Mutating a minibinder against the ribosome maturation factor RimP

RimP is a bacterial protein that helps the small ribosomal subunit mature. The site considered here comprised an exposed β-strand, the helix beside it and nearby loops, including the C-terminal tail. All structures and binding effects described here were computed, and none were measured.

Target sequence: MNDKLKNIVEPHLAEDHILLDAVEDPRGSYLRIIIDSENSITLDETTSLTKNLKGSAEFETMYPNGYRLEVSTPGLDNSLKFPFQYKKNINRRLKVAFIDNEMEKEFVGRLLAANDEIVEVASAKRSIKLTYEQITDAKVMVSFK

Starting binder, 87 residues: SELIPFFFEEDVIEQILNVIKKHKPKEIFIITEDGKEIDLTDKSEEEIRKILESNESIAMLIIIDKDGDFTLIISVYPYRFITQVYR

Co-folded model of the target and the binder:
């Protein structure tokens, strides 16, 4: 995450919004900001943040030669990082990578439960409970018809 | 393989219609999964609702502000709300 961009963006975030990523393209001038929330983020909320940043003196000072600013929510293909992101995806099918006895393992199943400490995922045959510390990656699995 | 279609949810459709009503954009169009553009700019609210509800293979909806420098993109996969602005 780019620290200068983070410092400009965070003061404009609503209280229940978090900054998942703030990236400047290596060639400069293309700025990508990803936000998430425990609540649903609306189209108006992403629009408002984008317009507030565009109108800010901080952006004009930092990028005097122009920029392209993108503000987005995470897609379904983003890795889950925080407990609230798991809670929002209960009953969805996950692919979870985790460490068990120093071995990397993978489990595919439906997310049954998530609290602040553990995650429970089940397949047709069995279920597992994992702490977030054990999890190295988790993604929602989707397919199109 | 197993495929699950993704459609705009009812509350997202209502948000889209509200954005269109509030901002009166310059252009509105969808891009289908096979890359076809379908222009919605001059369609009524009810016509737009019907198209968004129709289970067509929509990849994304694009809304361009009346000034042309602000773009809102709603992608069906990976299901994101994206806003872009140029200076």
């Amino acid at each position: 995450m780019n620290d200068k961009l983070k410092n400009i963006v965070e003061p404009h975030l609503a209280e229940d919004h978090i900054l998942l990523d703030a990236v400047e393209d290596p060639r400069g001038s293309y700025l990508r900001i990803i936000i998430d929330s425990e609540n649903s983020i609306t189209l108006d909320e992403t629009t408002s943040l984008t317009k507030n940043l565009k109108g800010s003196a901080e952006f004009e000072t930092m990028y005097p030669n122009g920029y392209r600013l993108e503000v987005s929510t995470p897609g379904l293909d983003n890795s889950l990082k925080f407990p609230f992101q798991y809670k929002k995806n209960i009953n969805r099918r996950l692919k979870v990578a985790f460490i068990d006895n120093e071995m990397e393992k993978e489990f595919v199943g439906r997310l049954l439960a998530a609290n602040d400490e553990i995650v429970e995922v089940a397949s047709a045959k069995r279920s597992i409970k994992l702490t977030y510390e054990q999890i190295t990656d988790a993604k929602v699995m989707v397919s199109f018809k | 393989s197993e495929l699950i279609p993704f459609f705009f949810e009812e509350d997202v459709i209502e948000q889209i219609l509200n954005v269109i009503k509030k901002h009166k954009p310059k252009e509105i169009f969808i891009i289908t999964e096979d890359g076809k553009e379908i222009d919605l700019t001059d369609k009524s609210e009810e016509e737009i609702r019907k198209i968004l509800e129709s289970n067509e293979s929509i990849a994304m909806l694009i809304i361009i502000d009346k000034d042309g420098d602000f773009t809102l993109i709603i992608s069906v996969y990976p299901y994101r709300f994206i806003t872009q602005v140029y200076r």

In the starting model, the binder's fifth strand paired with the RimP strand, with backbone hydrogen bonds from binder F81, T83, V85 and R87 to target T73, V71, L69 and Y67. The binder's first helix and fourth strand gathered around target L43, while its N-terminal loop lay against the RimP tail. Each variant was made from, and compared with, the best design so far, called the reference.

With F81W, predicted binding was reduced, and the starting design remained the reference. The phenylalanine, on the pairing strand, had rested against target I41, T42, L43 and T73. Tryptophan preserved the backbone pairing and added a hydrogen bond to the backbone of target I41, but lost target T42. Binder T83 also lost its contact with target T46 and its side-chain hydrogen bonds, suggesting that the larger ring disturbed the neighbouring fit.

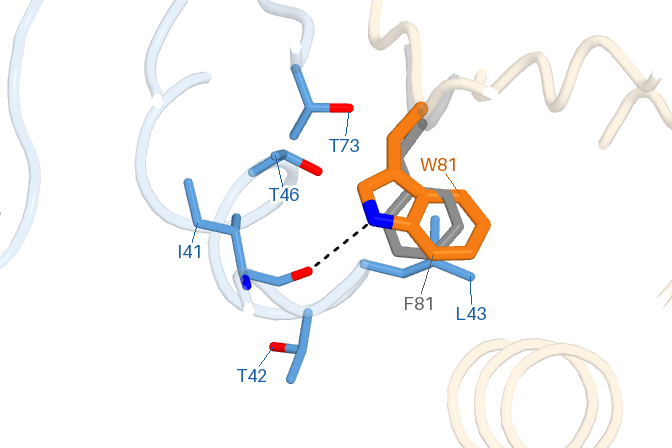
F81W beside target I41, T42, L43, T46 and T73, with the old side chain gray, the new one orange and target residues blue. Here and below, any dashes link polar atoms that lie close in one sampled model; a bond that most other predictions lack is treated as absent in the text.

T83V, further along that strand, improved predicted binding and became the reference. Valine gave up the threonine's hydrogen bonds to target T50 and the V71 backbone, yet kept the main-chain pairing with V71 and the seat against target T46, T47 and T50. Those threonines carry methyl groups, so a similarly shaped nonpolar residue may suit them without the cost of burying a hydroxyl. Contacts also shifted elsewhere: binder I4 reached target V142, and binder P78 lost its backbone bond to target L76.

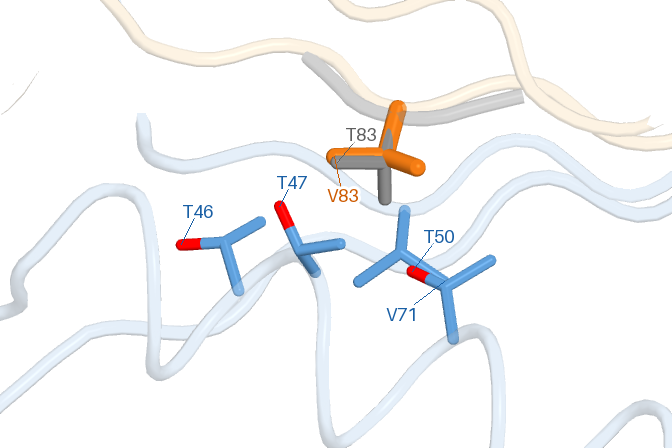
T83V with target T46, T47, T50 and V71.

The charge reversal E2K left predicted binding unchanged and was not kept. In the binder's N-terminal loop, the glutamate had only grazed target R93, and lysine found no lasting partner, so there was apparently little to lose.

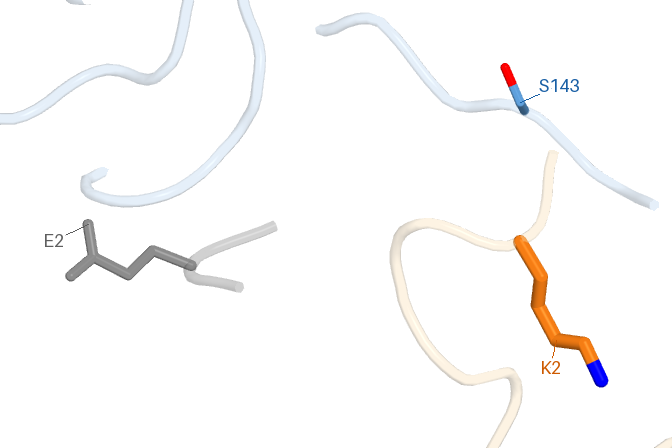
E2K near target S143, with the old binder superposed on the new pose.

Y86W, on the pairing strand, also made no appreciable difference to predicted binding. Tyrosine had both leaned against target R68 and hydrogen-bonded to it, whereas tryptophan retained only the packing. Either ring seemed an adequate surface for the arginine, and the tyrosine stayed.

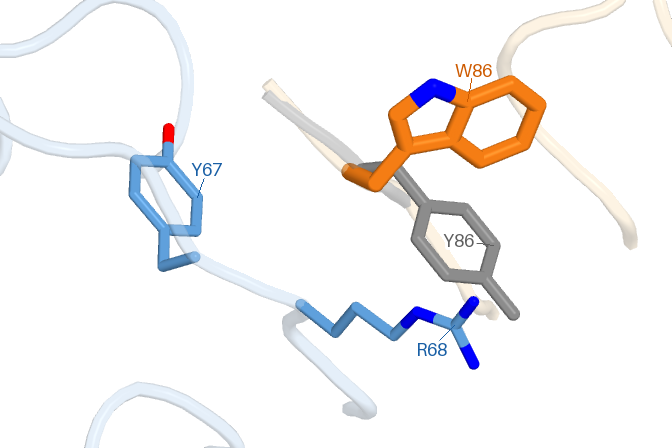
Y86W with target Y67 and R68.

The L3P variant was predicted to bind about as well as the reference and was set aside. This loop leucine had no persistent contact in the reference, and proline merely brushed target S143, F144 and K145. Restricting the backbone here brought no evident benefit.

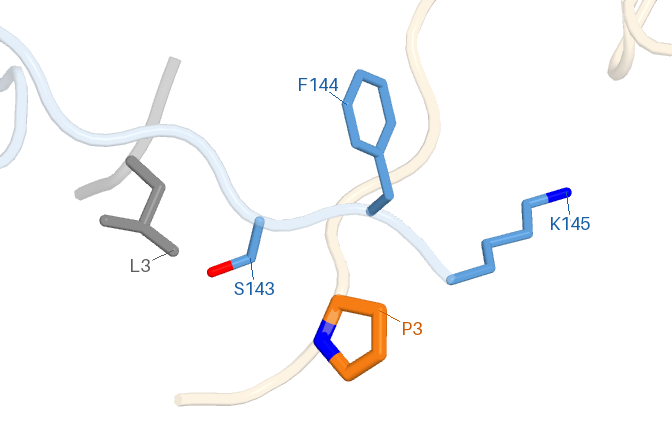
L3P with target S143, F144 and K145, the old binder overlaid on the new pose.

Predicted binding was unchanged by I4K, in the same loop. Isoleucine had lain against target V142, while lysine made no consistent contact. The isoleucine was retained, although its hydrophobic contact with the tail appeared dispensable.

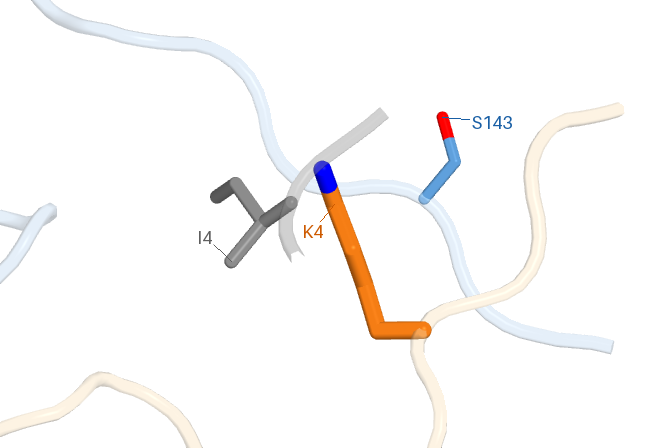
I4K near target S143, with the old binder aligned to the new pose.

Q15R, in the first helix, was predicted to bind worse and was discarded. Glutamine had touched target T42 and hydrogen-bonded to the backbone of target L43, at the start of the RimP helix. Arginine did neither, and new hydrogen bonds from binder H23 and R80 did not make up the difference. A neutral amide probably suits that exposed backbone better than a long, positive side chain.

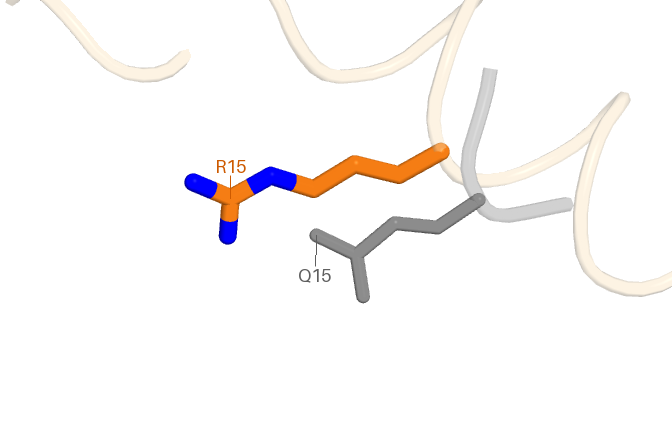
Q15R, with the old binder superposed on the new pose and no target residue near enough to draw.

Together, E2R and F6V left predicted binding where it was, and neither was carried forward. Arginine exchanged a glancing contact with target R93 for equally light ones with target F144 and K145. Binder position 6, also in the N-terminal loop, was disengaged both in the reference and as valine. Binder Y77 gained a contact with target L76, to no visible advantage.

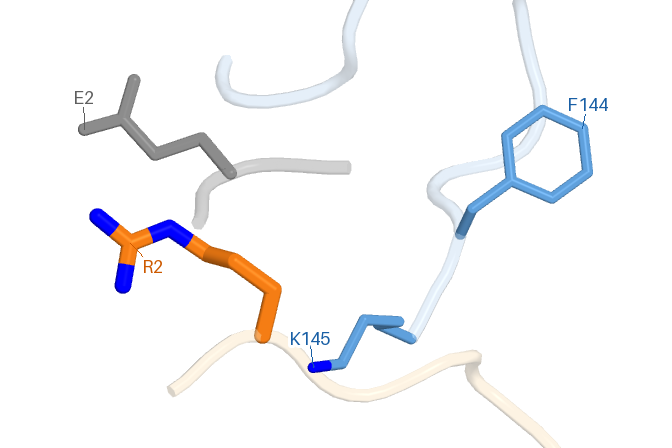
E2R with target F144 and K145, the old binder overlaid on the new pose.

Combining E2D with F70L had no clear effect on predicted binding, so the reference stood. Aspartate formed a salt bridge with target R110. At binder loop position 70, phenylalanine had covered target T50, K51 and K54, while the smaller leucine reached only K51. A gain and a loss may have cancelled, or both may have mattered little.

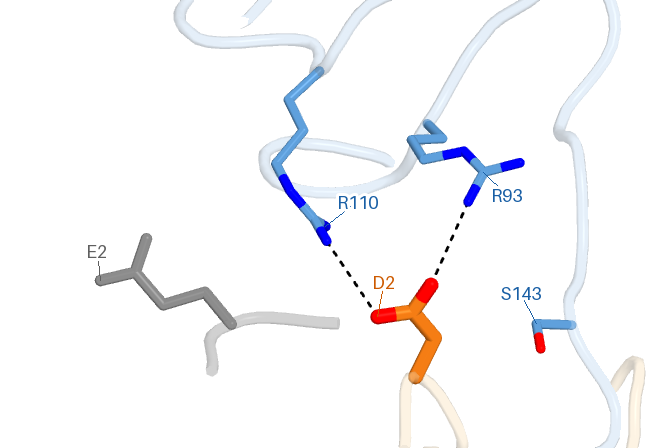
E2D with target R93, R110 and S143, the old binder aligned to the new pose.

The variant carrying L72F and Y77L was predicted to bind much like the reference and was not adopted. On the fourth strand, phenylalanine met target T47 in place of L43, trading one helix contact for another. Loop residue Y77 had rested on target V142, whereas leucine only skimmed target L76, R92 and V142. The separate effects could not be resolved.

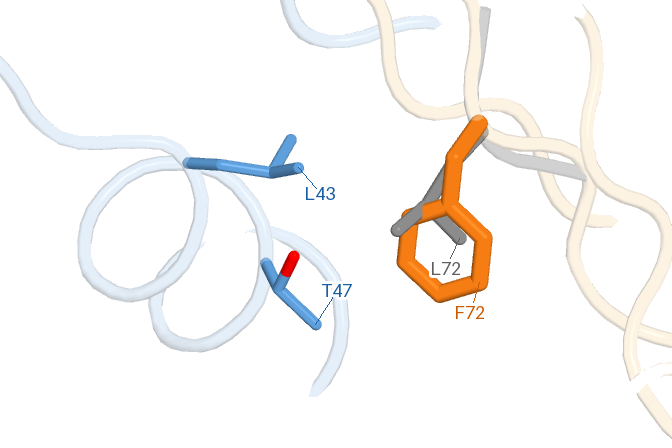
L72F with target L43 and T47.

F7M with R87Y reduced predicted binding, and both were dropped. In the N-terminal loop, methionine lost the phenylalanine's contact with target K145. At the end of the pairing strand, tyrosine kept the backbone bond to target Y67 and touched target G66, but could not replace the arginine's salt bridge to target E60. Losing that charge is a plausible cause, though neither mutation was tested alone.

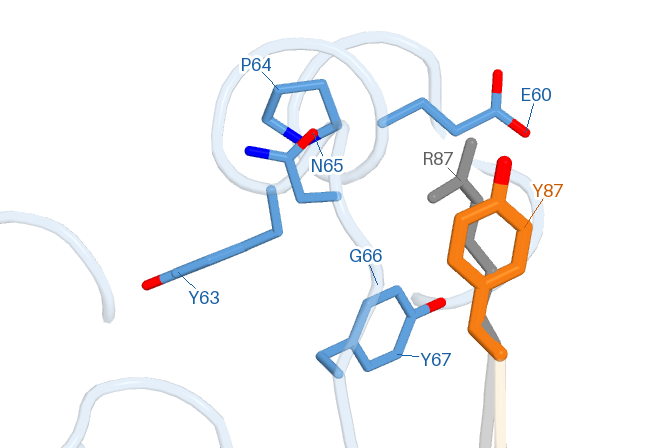
R87Y with target E60 and the stretch from Y63 to Y67.

N18F with L72I improved predicted binding, and both joined T83V in the reference. On the first helix, asparagine had made no regular contact, whereas phenylalanine lay against target D44. Isoleucine on the fourth strand held target L43 and added T47, where leucine and phenylalanine had each reached only one of them. Binder V19 also gained target D44, and binder H23 met target K51. Broader coverage of the RimP helix probably helped, but the credit belongs to the pair.

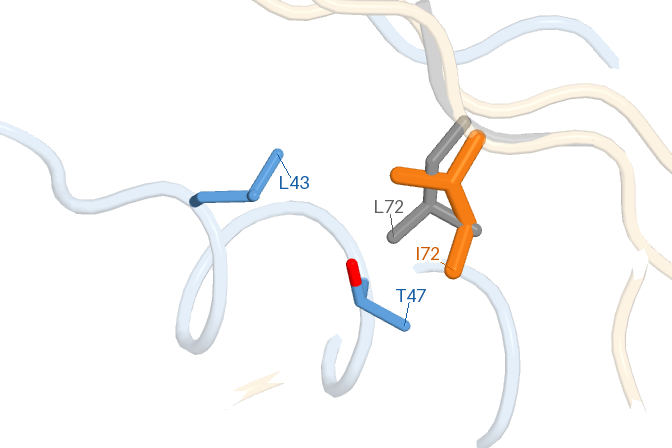
L72I with target L43 and T47.

V19M, in the first helix, left predicted binding unchanged. Methionine preserved the valine's contacts with target L43 and D44 and extended to T47, while binder H23 lost target K51. The longer side chain seemed to redistribute contact along the helix without net benefit, and valine stayed.

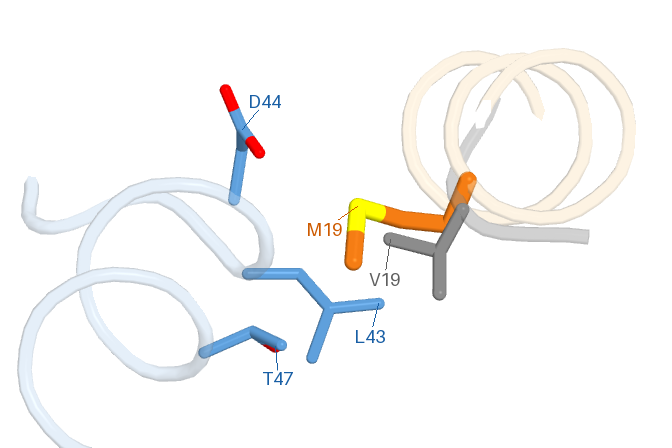
V19M with target L43, D44 and T47.

Trimming the pairing strand with V85A neither improved nor reduced predicted binding, and the mutation was not kept. Alanine lost the valine's side-chain contacts with target K54 and L69 but maintained the backbone bond to L69. This suggests that the position contributed mainly through its main chain.

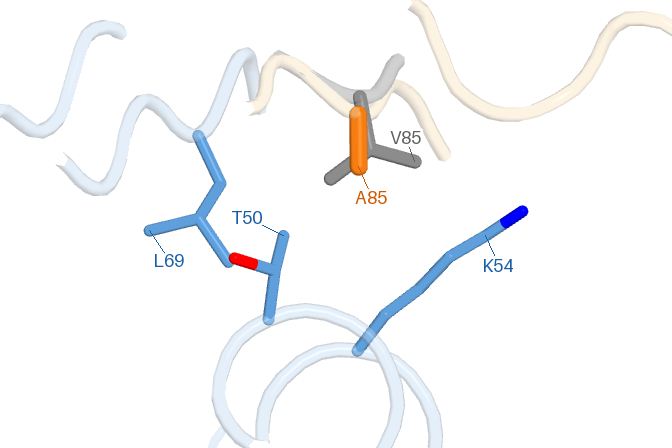
V85A with target T50, K54 and L69.

The R80Q variant was predicted to bind better and became the reference. At the start of the pairing strand, glutamine kept the arginine's contacts with target P74 and G75 and added a hydrogen bond to the backbone of target T73. Arginine had made such a bond in some earlier variants that brought no gain, so the bond may not be the whole explanation. Removing the charge could also have helped, since binder R80 had been close to target R32 in the starting model.

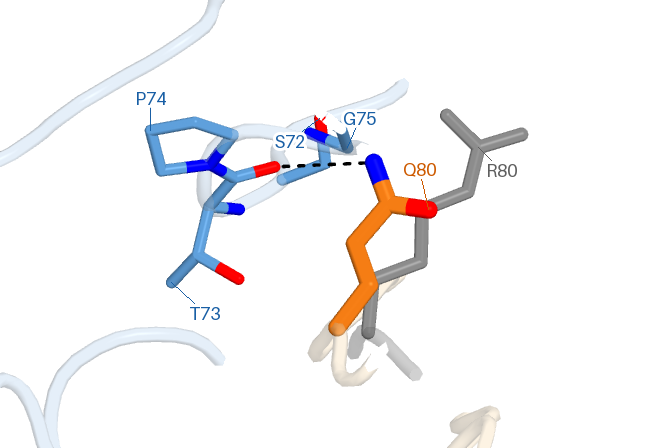
R80Q with target S72, T73, P74 and G75.

With R87K, predicted binding stayed about the same, and arginine was retained. Both residues at this strand end lay against target Y67 and paired with its backbone. Lysine also formed a salt bridge to target E60, which the arginine lacked in this reference. Restoring the bridge without any gain cautions against blaming its loss alone for the result of F7M with R87Y.

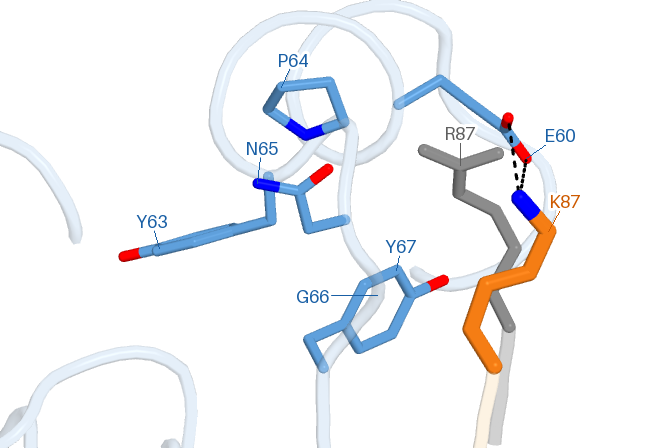
R87K with target E60 and the stretch from Y63 to Y67.

V85A, now tried in the presence of R80Q, again left predicted binding unchanged and was not adopted. The side-chain contacts with target K54 and L69 disappeared, the backbone pairing survived, and binder R87 picked up a contact with target E60. The repeat supported the view that this valine's side chain contributed little.

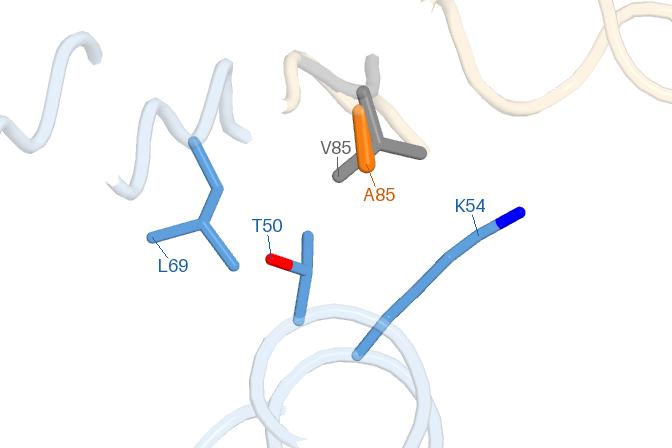
V85A in the R80Q background, with target T50, K54 and L69.

The best design overall carried N18F, L72I, R80Q and T83V. It was predicted to bind far better than the starting binder, and its interface was modelled with confidence.

Final binder sequence: SELIPFFFEEDVIEQILFVIKKHKPKEIFIITEDGKEIDLTDKSEEEIRKILESNESIAMLIIIDKDGDFTIIISVYPYQFIVQVYR

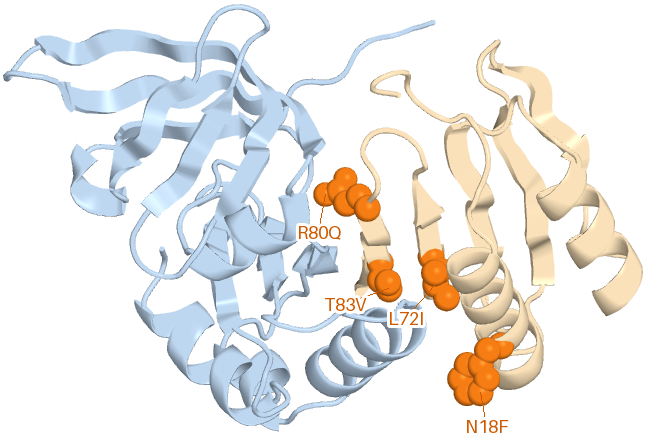
The final complex, with RimP pale blue, the binder pale orange and the side chains that differ from the start as orange spheres.

Taken together, the predictions favored a binder that paired with the RimP strand through positions 81, 83, 85 and 87 while covering the adjacent helix with well-fitted nonpolar side chains. They preferred phenylalanine to tryptophan at binder position 81 and valine to threonine at 83. They also favored phenylalanine at 18 combined with isoleucine at 72, spanning target L43, D44 and T47. Where binder positions 15 and 80 met the target backbone, at L43 and T73 respectively, the neutral amide of glutamine fared better than arginine.

On the same computed evidence, the things to avoid were extra bulk at binder position 81, a hydroxyl at 83, arginine at 15 or 80, and the combination of F7M with R87Y. The binder tolerated alanine at 85, tryptophan at 86, lysine at 87 and the substitutions tried at positions 2 to 4. Variants with new peripheral salt bridges brought no predicted gain, and the improvements came from mutations along the paired strand and facing the RimP helix.